Client: The target is a bacterial DUF4442 domain-containing protein, or possibly one domain of it: MDSKPGSPRAQLLSTWRRLAPLPAGRWLFSRFVGRMAPYSGTIGARIVALEPGYVRVELRDRRRIRNHLNSIHAVALANLGELATGLAVTSVLPDSVRGIPVKLTIEYYKKARGALAAECRSEIPDVQEPLDLTVSTEISDVAGDVVARLAACWRLSPQ

The starting binder is a nanobody, numbered sequentially along its chain: QVQLVESGGGLVQPGGRLRLSCAASGFTFEDSLMQWYRQSPGTERELVAAIIPPDGDKDYGDSVKGRFTISRDNAKTTVYLEMNSLKPEDTATYYCSAIVGWREYWGRGTQVTVSS

Modelled complex:
Amino acid sequence: MDSKPGSPRAQLLSTWRRLAPLPAGRWLFSRFVGRMAPYSGTIGARIVALEPGYVRVELRDRRRIRNHLNSIHAVALANLGELATGLAVTSVLPDSVRGIPVKLTIEYYKKARGALAAECRSEIPDVQEPLDLTVSTEISDVAGDVVARLAACWRLSPQ
Amino acid sequence: QVQLVESGGGLVQPGGRLRLSCAASGFTFEDSLMQWYRQSPGTERELVAAIIPPDGDKDYGDSVKGRFTISRDNAKTTVYLEMNSLKPEDTATYYCSAIVGWREYWGRGTQVTVSS
């Protein structure tokens, strides 16, 4: 009953599908992602939905991630957006394509206070030669207002 | 080479207890997500318990919660499943699984039979 070493896409999705139905499985999955990617884990984000090409990540407002003006730190929002784009892309990145983020752009629209949600959708085109793909995450507060938008430029190449 | 070797299975009466062990080698155990699965003939494989590194945050399937306990010993590179209040429905082959670096590894399983 040996399993093959799988693609990051296949293992990410299968691990989510196995853990998410457990009573605390989404939290457990999110803790594990934070162990695999330690810097991403520093903000304590919680993955609440993961499907091929779609992710929703929630972030609690905690003292550890606040700036000196009692709002969630701008870099914590960038961390959140980067995490969401990375998960969305990985969930659809074919084994035949390698990708790496080469540029992050974040715009801020509102002071970020309270619980936040980040949503990202991604599709991977047919990659026959190197190309750049921009994937965006919107970060919203409980009032439904967008507080920030992160755009990640991914360089995709055949492999 | 990665190895996962389960032990501790056997025949036990209803209401009994068993402790399964899974000895691991060939990977960085303290970075691994360790899991126990079970499968009976004619059924789908069922996730029984999962434990993440390093501090042992864990969760269980509803059918075993309150009766089974997963734990890990990073010094011995071993994961355990303590099974209490065993029922005939717990009869299955129990498999140890490890995820590390988004690679998944499986043991060969150990049989648990709960019968009078």

Where does it sit?

Consultant: On helices near the target's N-terminus and the adjoining loops. The site has hydrophobic residues such as L22, L28, F32 and M36, along with the arginines R18, R31 and R35. All structures and binding effects here are computed, with no experimental test.

Client: The binder's P54 in CDR2 rests on target R35, and its E104 in CDR3 forms a salt bridge with R18. Is P54Q with E104L tolerated without loss of affinity?

Consultant: No, predicted affinity falls sharply, and the mutant has no reliable pose. Leucine cannot pair with R18's charge, a plausible cause, though both mutations come together.

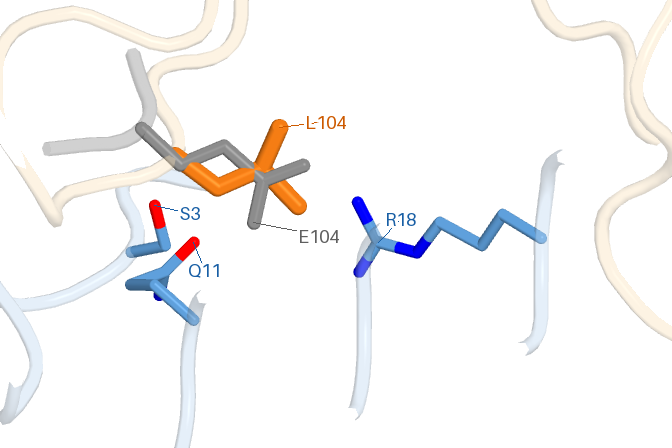
E104L near target Q11 and R18, overlaid on the earlier pose, with the old side chain gray, the new one orange and target residues blue. In every panel, a dashed line is a polar contact in that particular model; only those that persist from model to model count as bonds in the text.

Client: In CDR2, P53 touches target F32, while D59 contacts L22 and A24 and hydrogen-bonds to the backbone of A24 and G25. Say whether P53I with D59K raises binding.

Consultant: It doesn't; predicted binding is far lower, with no dependable pose. Aspartate can accept hydrogen bonds from backbone amides, which lysine's positive tip cannot, so the binder may lose an anchor.

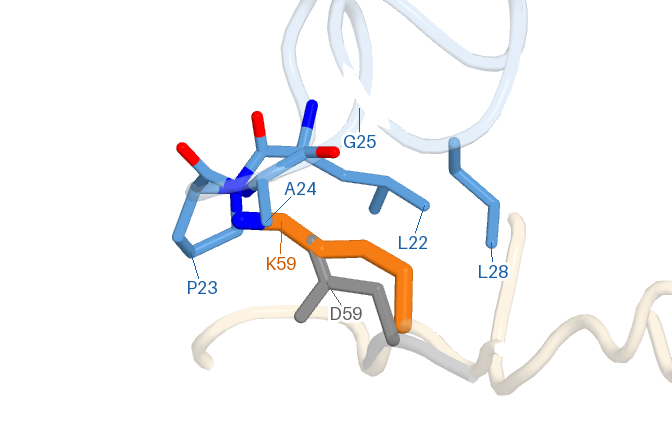
D59K overlaid on the earlier pose, beside target L22, A24 and G25.

Client: The binder's P54 meets target R35, and G101 in CDR3 grazes M36. Does the P54I, G101A mutant weaken or strengthen the association?

Consultant: It does neither in the prediction. I54 still meets R35, and A101 makes no lasting contact, so proline seems dispensable at 54. The starting design remains the running best.

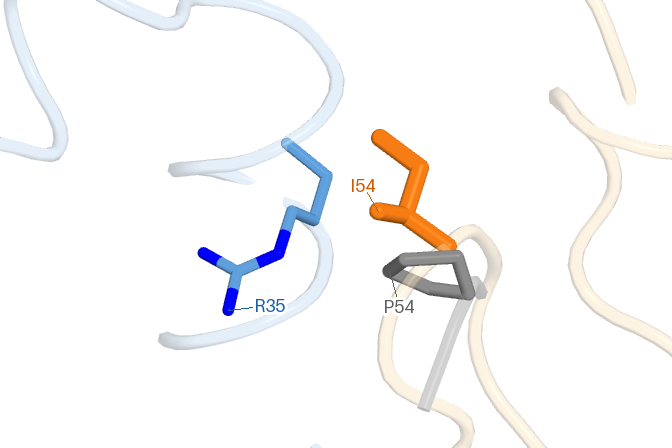
P54I beside target R35.

Client: Is P54Y with D59M tolerated, replacing the binder's proline against target R35 and its aspartate on the A24–G25 backbone?

Consultant: No, much of the predicted affinity is lost. Y54 has no steady partner, and M59 lies against target A24, W27 and L28 without the hydrogen bonds. Added packing there and elsewhere apparently cannot replace them.

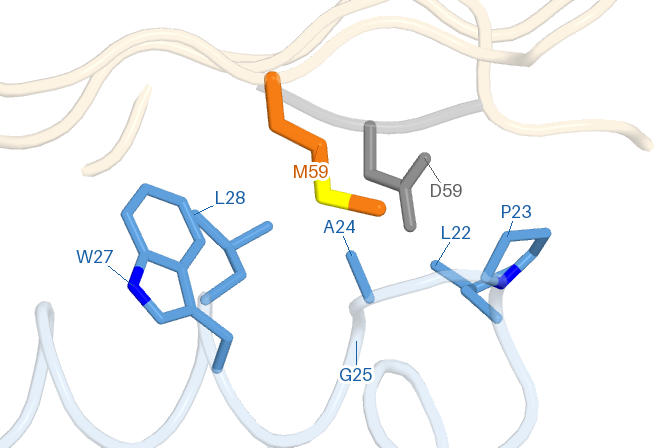
D59M among target A24, G25, W27 and L28.

Client: A50 in CDR2 brushes target L19 and L28, and D59 holds the loop backbone. Say whether A50W with D59W raises binding.

Consultant: It doesn't; modelled binding drops steeply, and no pose is convincing. Two bulky rings may crowd the interface while removing the carboxylate that holds the loop.

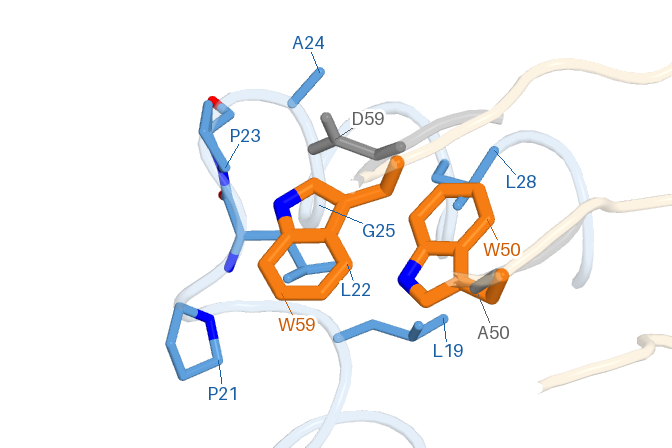
A50W and D59W overlaid on the earlier pose, near target L19, A24 and L28.

Client: D57 in CDR2 lies against target W27 and pairs with R31. Does D57L, with A50F at the light L19 and L28 contact, weaken or strengthen the association?

Consultant: It weakens it greatly in the prediction, leaving the pose uncertain. Position 50 may lack room for a ring, and leucine offers R31 no countercharge. Either could be responsible.

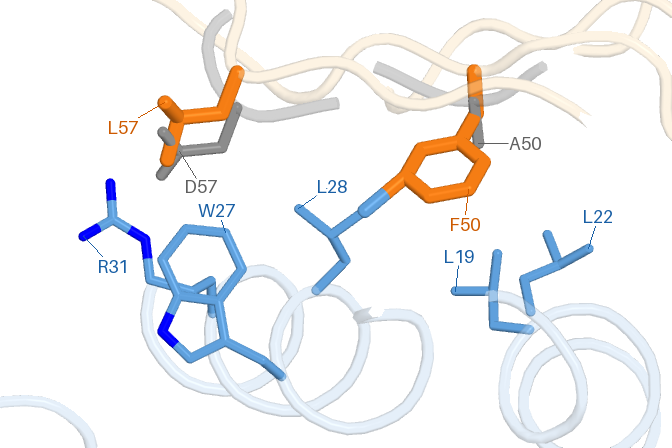
D57L and A50F near target L19, W27, L28 and R31.

Client: In CDR3, W102 touches target Q11, L12, T15, F29, F32, V33 and M36, and R103 touches P5. Is W102F with R103T tolerated?

Consultant: No, the predicted loss is large. F102 keeps Q11, L12, F32 and M36 but misses the rest, and T103 only skims Q11. Although binder L33 gains target L19, the smaller ring probably underfills this pocket.

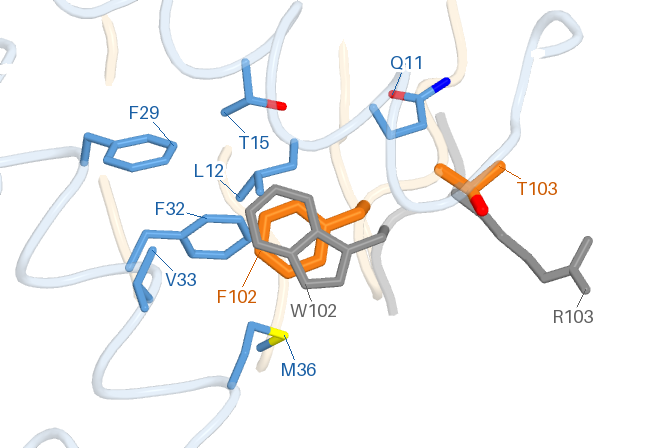
W102F and R103T with target Q11, L12, F32 and M36.

Client: K58 in CDR2 grazes target L28, next to D59's hydrogen bonds with A24 and G25. Say whether K58V with D59N raises binding.

Consultant: It doesn't; computed binding is much lower, without a trustworthy pose. Asparagine is nearly aspartate's shape, so the charge itself may matter, though V58 could also disturb the binder.

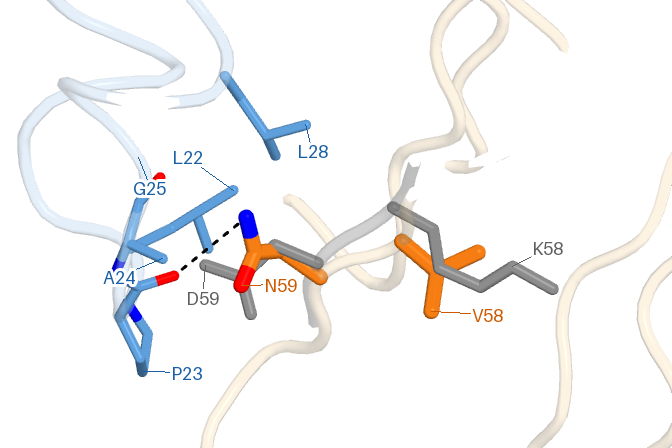
D59N and K58V near target A24, G25 and L28.

Client: L33 in CDR1 sits against target F32, and Y105 in CDR3 just reaches S3. Does L33I with Y105H weaken or strengthen the association?

Consultant: It is predicted to weaken it severely, and no clear pose emerges. These modest contacts don't explain so large an effect.

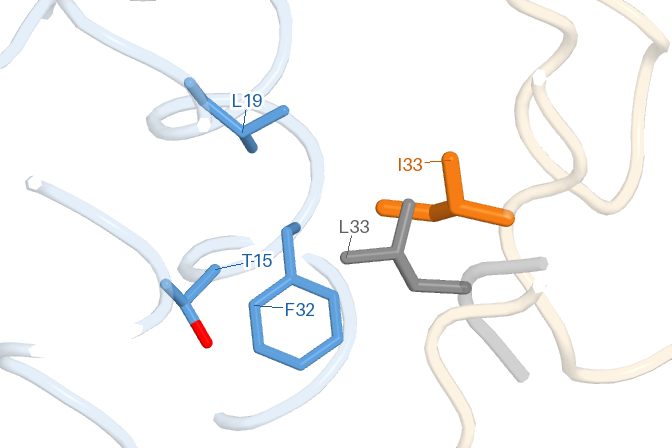
L33I near target T15, L19 and F32.

Client: The binder's P53 touches target F32, and I99 in CDR3 touches T15 and F32. Is P53Y with I99P tolerated?

Consultant: No, expected affinity is far lower, and the placement is unreliable. Tyrosine may be too large at 53, or proline may distort CDR3.

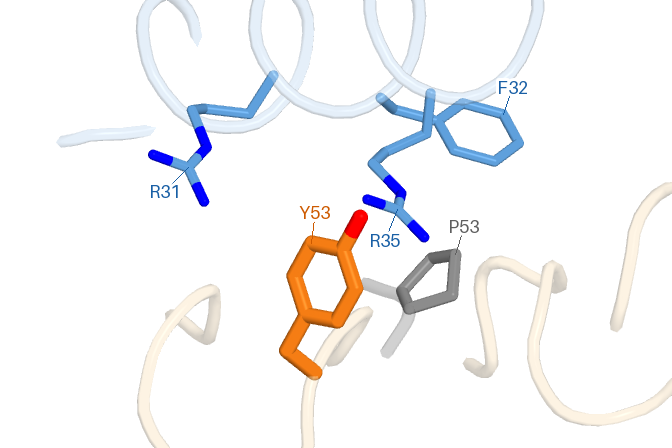
P53Y overlaid on the earlier pose, near target R31, F32 and R35.

Client: V100 in CDR3 has no steady contact with the target, while P53 leans on its F32. Say whether P53G with V100T raises binding.

Consultant: It does in the prediction, and this mutant becomes the running best. G53 only brushes target R35, and T100 still has no steady partner. However, binder D31 gains a salt bridge with R35, I52 reaches R35 as P54 loosens from it, and I99 reaches Q11. Glycine may let CDR2 settle differently, but neither mutation is isolated.

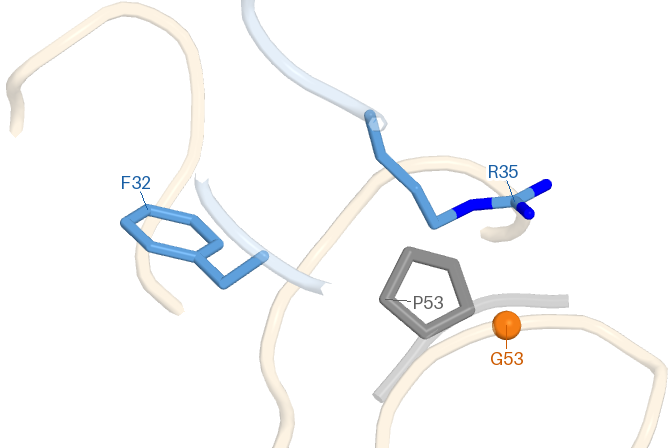
P53G beside target F32 and R35.

Client: In that design, I52 in CDR2 contacts target L28, F32 and R35, and Y105 rests on S3. Does adding I52F and Y105I weaken or strengthen the association?

Consultant: It weakens it markedly in the model, with no credible pose. A rigid ring may not fit against that helix, though losing the tyrosine could contribute.

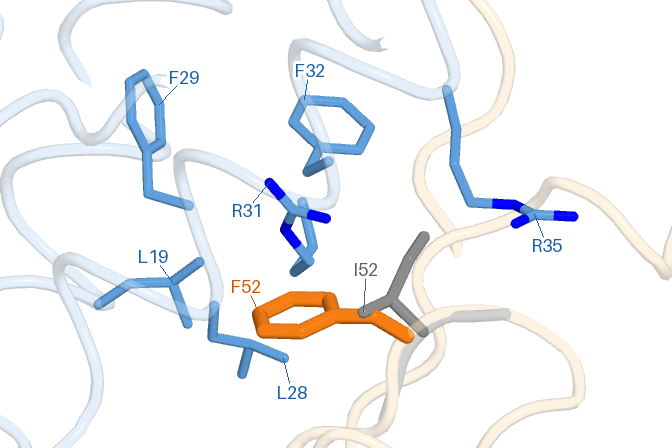
I52F overlaid on the earlier pose, near target L28, F32 and R35.

Client: In the running best, L33 touches target F32 and D57 touches W27. Is L33M with D57I tolerated?

Consultant: No, predicted affinity declines. Yet M33 adds target L19, and I57 adds L28 and R31, so more contact needn't help. An acid perhaps suits the neighborhood of R31 better than a hydrocarbon.

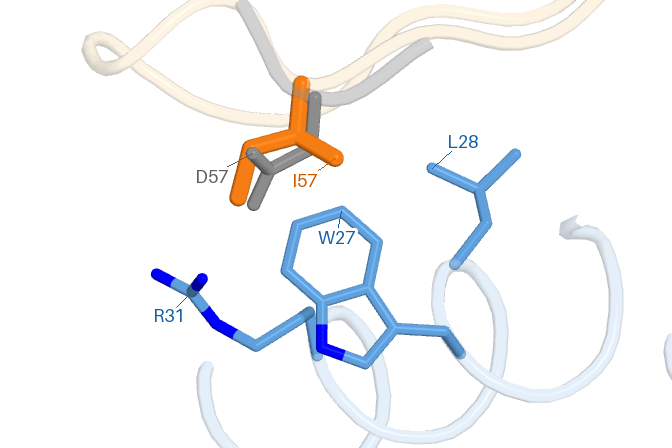
D57I beside target W27, L28 and R31.

Client: Say whether K58L with D59Y raises binding, replacing the binder's light touch on target L28 and its hydrogen bonds to A24 and G25.

Consultant: It doesn't; predicted binding falls a long way. L58 grazes W27, while Y59 lies against A24 and hydrogen-bonds to P23's backbone instead. The binder shifts, with W102 trading target P8 for F29 and F32, and I99 leaving Q11. Tyrosine seems unable to reproduce aspartate's grip.

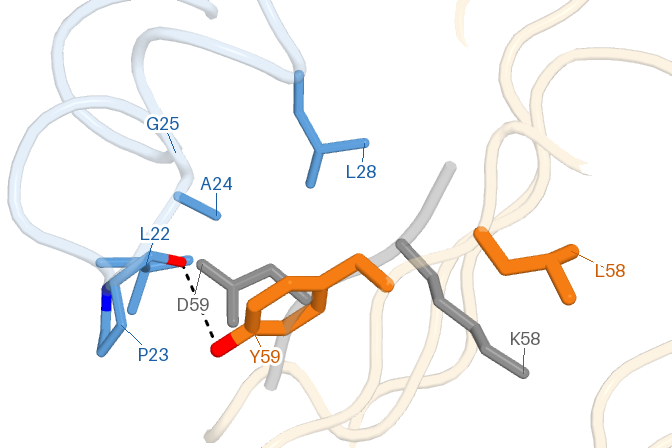
D59Y and K58L near target P23, A24, G25 and L28.

Client: The binder's I52 meets target L28, F32 and R35, and its I99 meets Q11 and F32. Does I52L with I99F weaken or strengthen the association?

Consultant: It weakens it heavily in the prediction, and the pose is unresolved. Phenylalanine is the bigger change in size and may crowd target F32, but this pair alone cannot assign the cause.

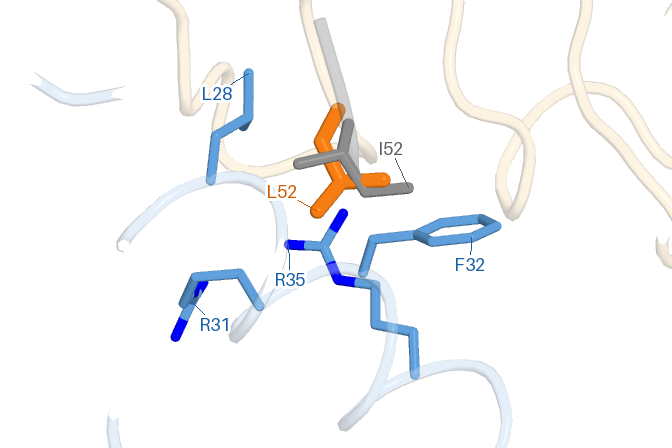
I52L near target L28, R31, F32 and R35.

Client: Is I52L tolerated with P54N, given that I52 lies along target L28, F32 and R35 while P54 now only skims R35?

Consultant: Yes, and predicted affinity even improves, making this the running best. L52 contacts R31, F32 and R35, and N54 has no lasting contact. Leucine may fit the helix better, or asparagine may relax the loop. The result also points toward I99F as the problem in the previous mutant.

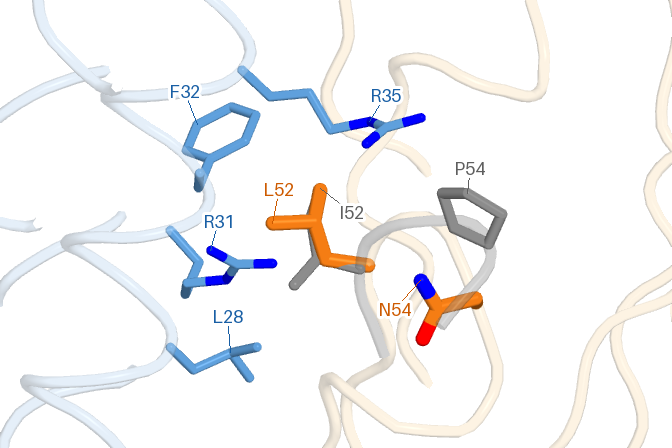
I52L and P54N near target R31, F32 and R35.

Client: Now D31 in CDR1 pairs with target R35, and L52 touches R31, F32 and R35. Say whether D31L with the reversion L52I raises binding.

Consultant: It doesn't; modelled binding is much lower. I52 keeps those contacts and adds L28, whereas L31 merely brushes F32 and R35. The missing salt bridge is the likelier cause.

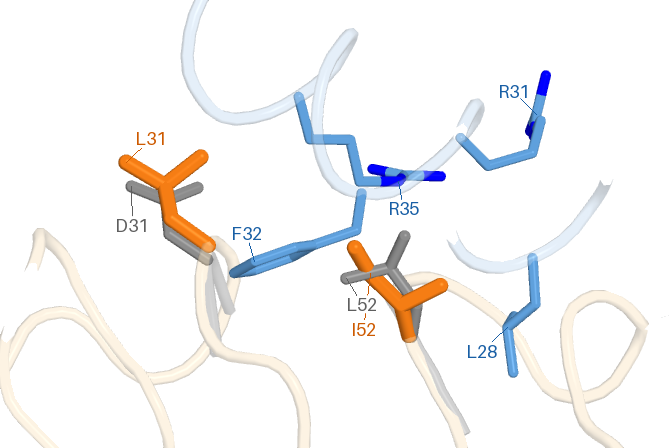
L52I and D31L near target L28, R31, F32 and R35.

Client: Besides D31's salt bridge with target R35, the binder has I99 against Q11, T15 and F32. Does D31S with I99T weaken or strengthen the association?

Consultant: It weakens it in the prediction. S31 just grazes F32, and T99 keeps only F32. Both the lost charge and the reduced hydrophobic surface probably cost something.

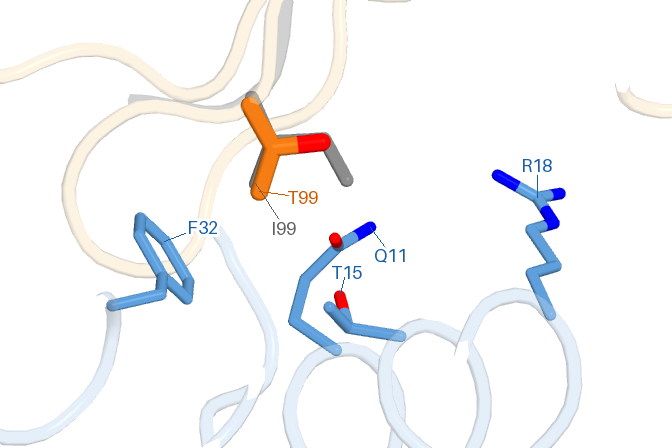
I99T near target Q11, T15 and F32.

Client: Which design is best overall?

Consultant: The one carrying I52L, P53G, P54N and V100T. It has a confidently modelled interface and is predicted to bind far better than the start: QVQLVESGGGLVQPGGRLRLSCAASGFTFEDSLMQWYRQSPGTERELVAAILGNDGDKDYGDSVKGRFTISRDNAKTTVYLEMNSLKPEDTATYYCSAITGWREYWGRGTQVTVSS

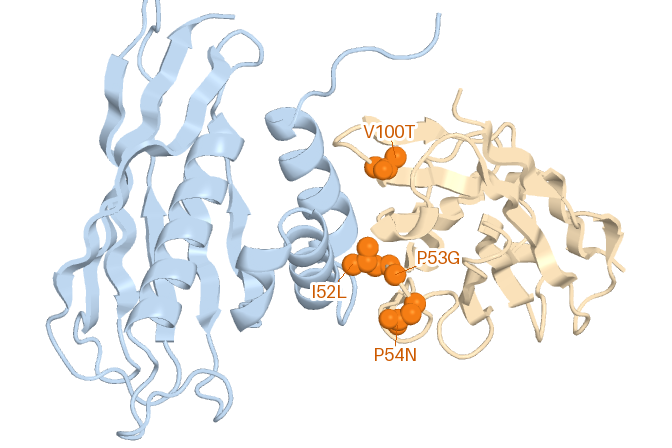
The final complex, with the target pale blue, the binder pale orange and the side chains that differ from the start as orange spheres.

Client: What does this target want from a binder?

Consultant: The predictions favor acids facing its arginines: binder D31 with R35, D57 with R31, and E104 with R18. They also favor aspartate at 59 against the A24–G25 backbone, since every mutant replacing it fares far worse.

For packing, they favor the binder's W102 against target Q11, L12 and M36, and the medium aliphatic side chains L33, L52 and I99 around F32. Framework residues Y37 and L47 cover target R18, with L47 also reaching L19 and L22. Glycine suits binder position 53, and 54 appears more permissive.

They argue against trading the acids for hydrophobic residues, shrinking W102, or placing aromatic rings at 50, 52, 53 or 99. Because the mutations all come in pairs, each single-position preference remains an inference.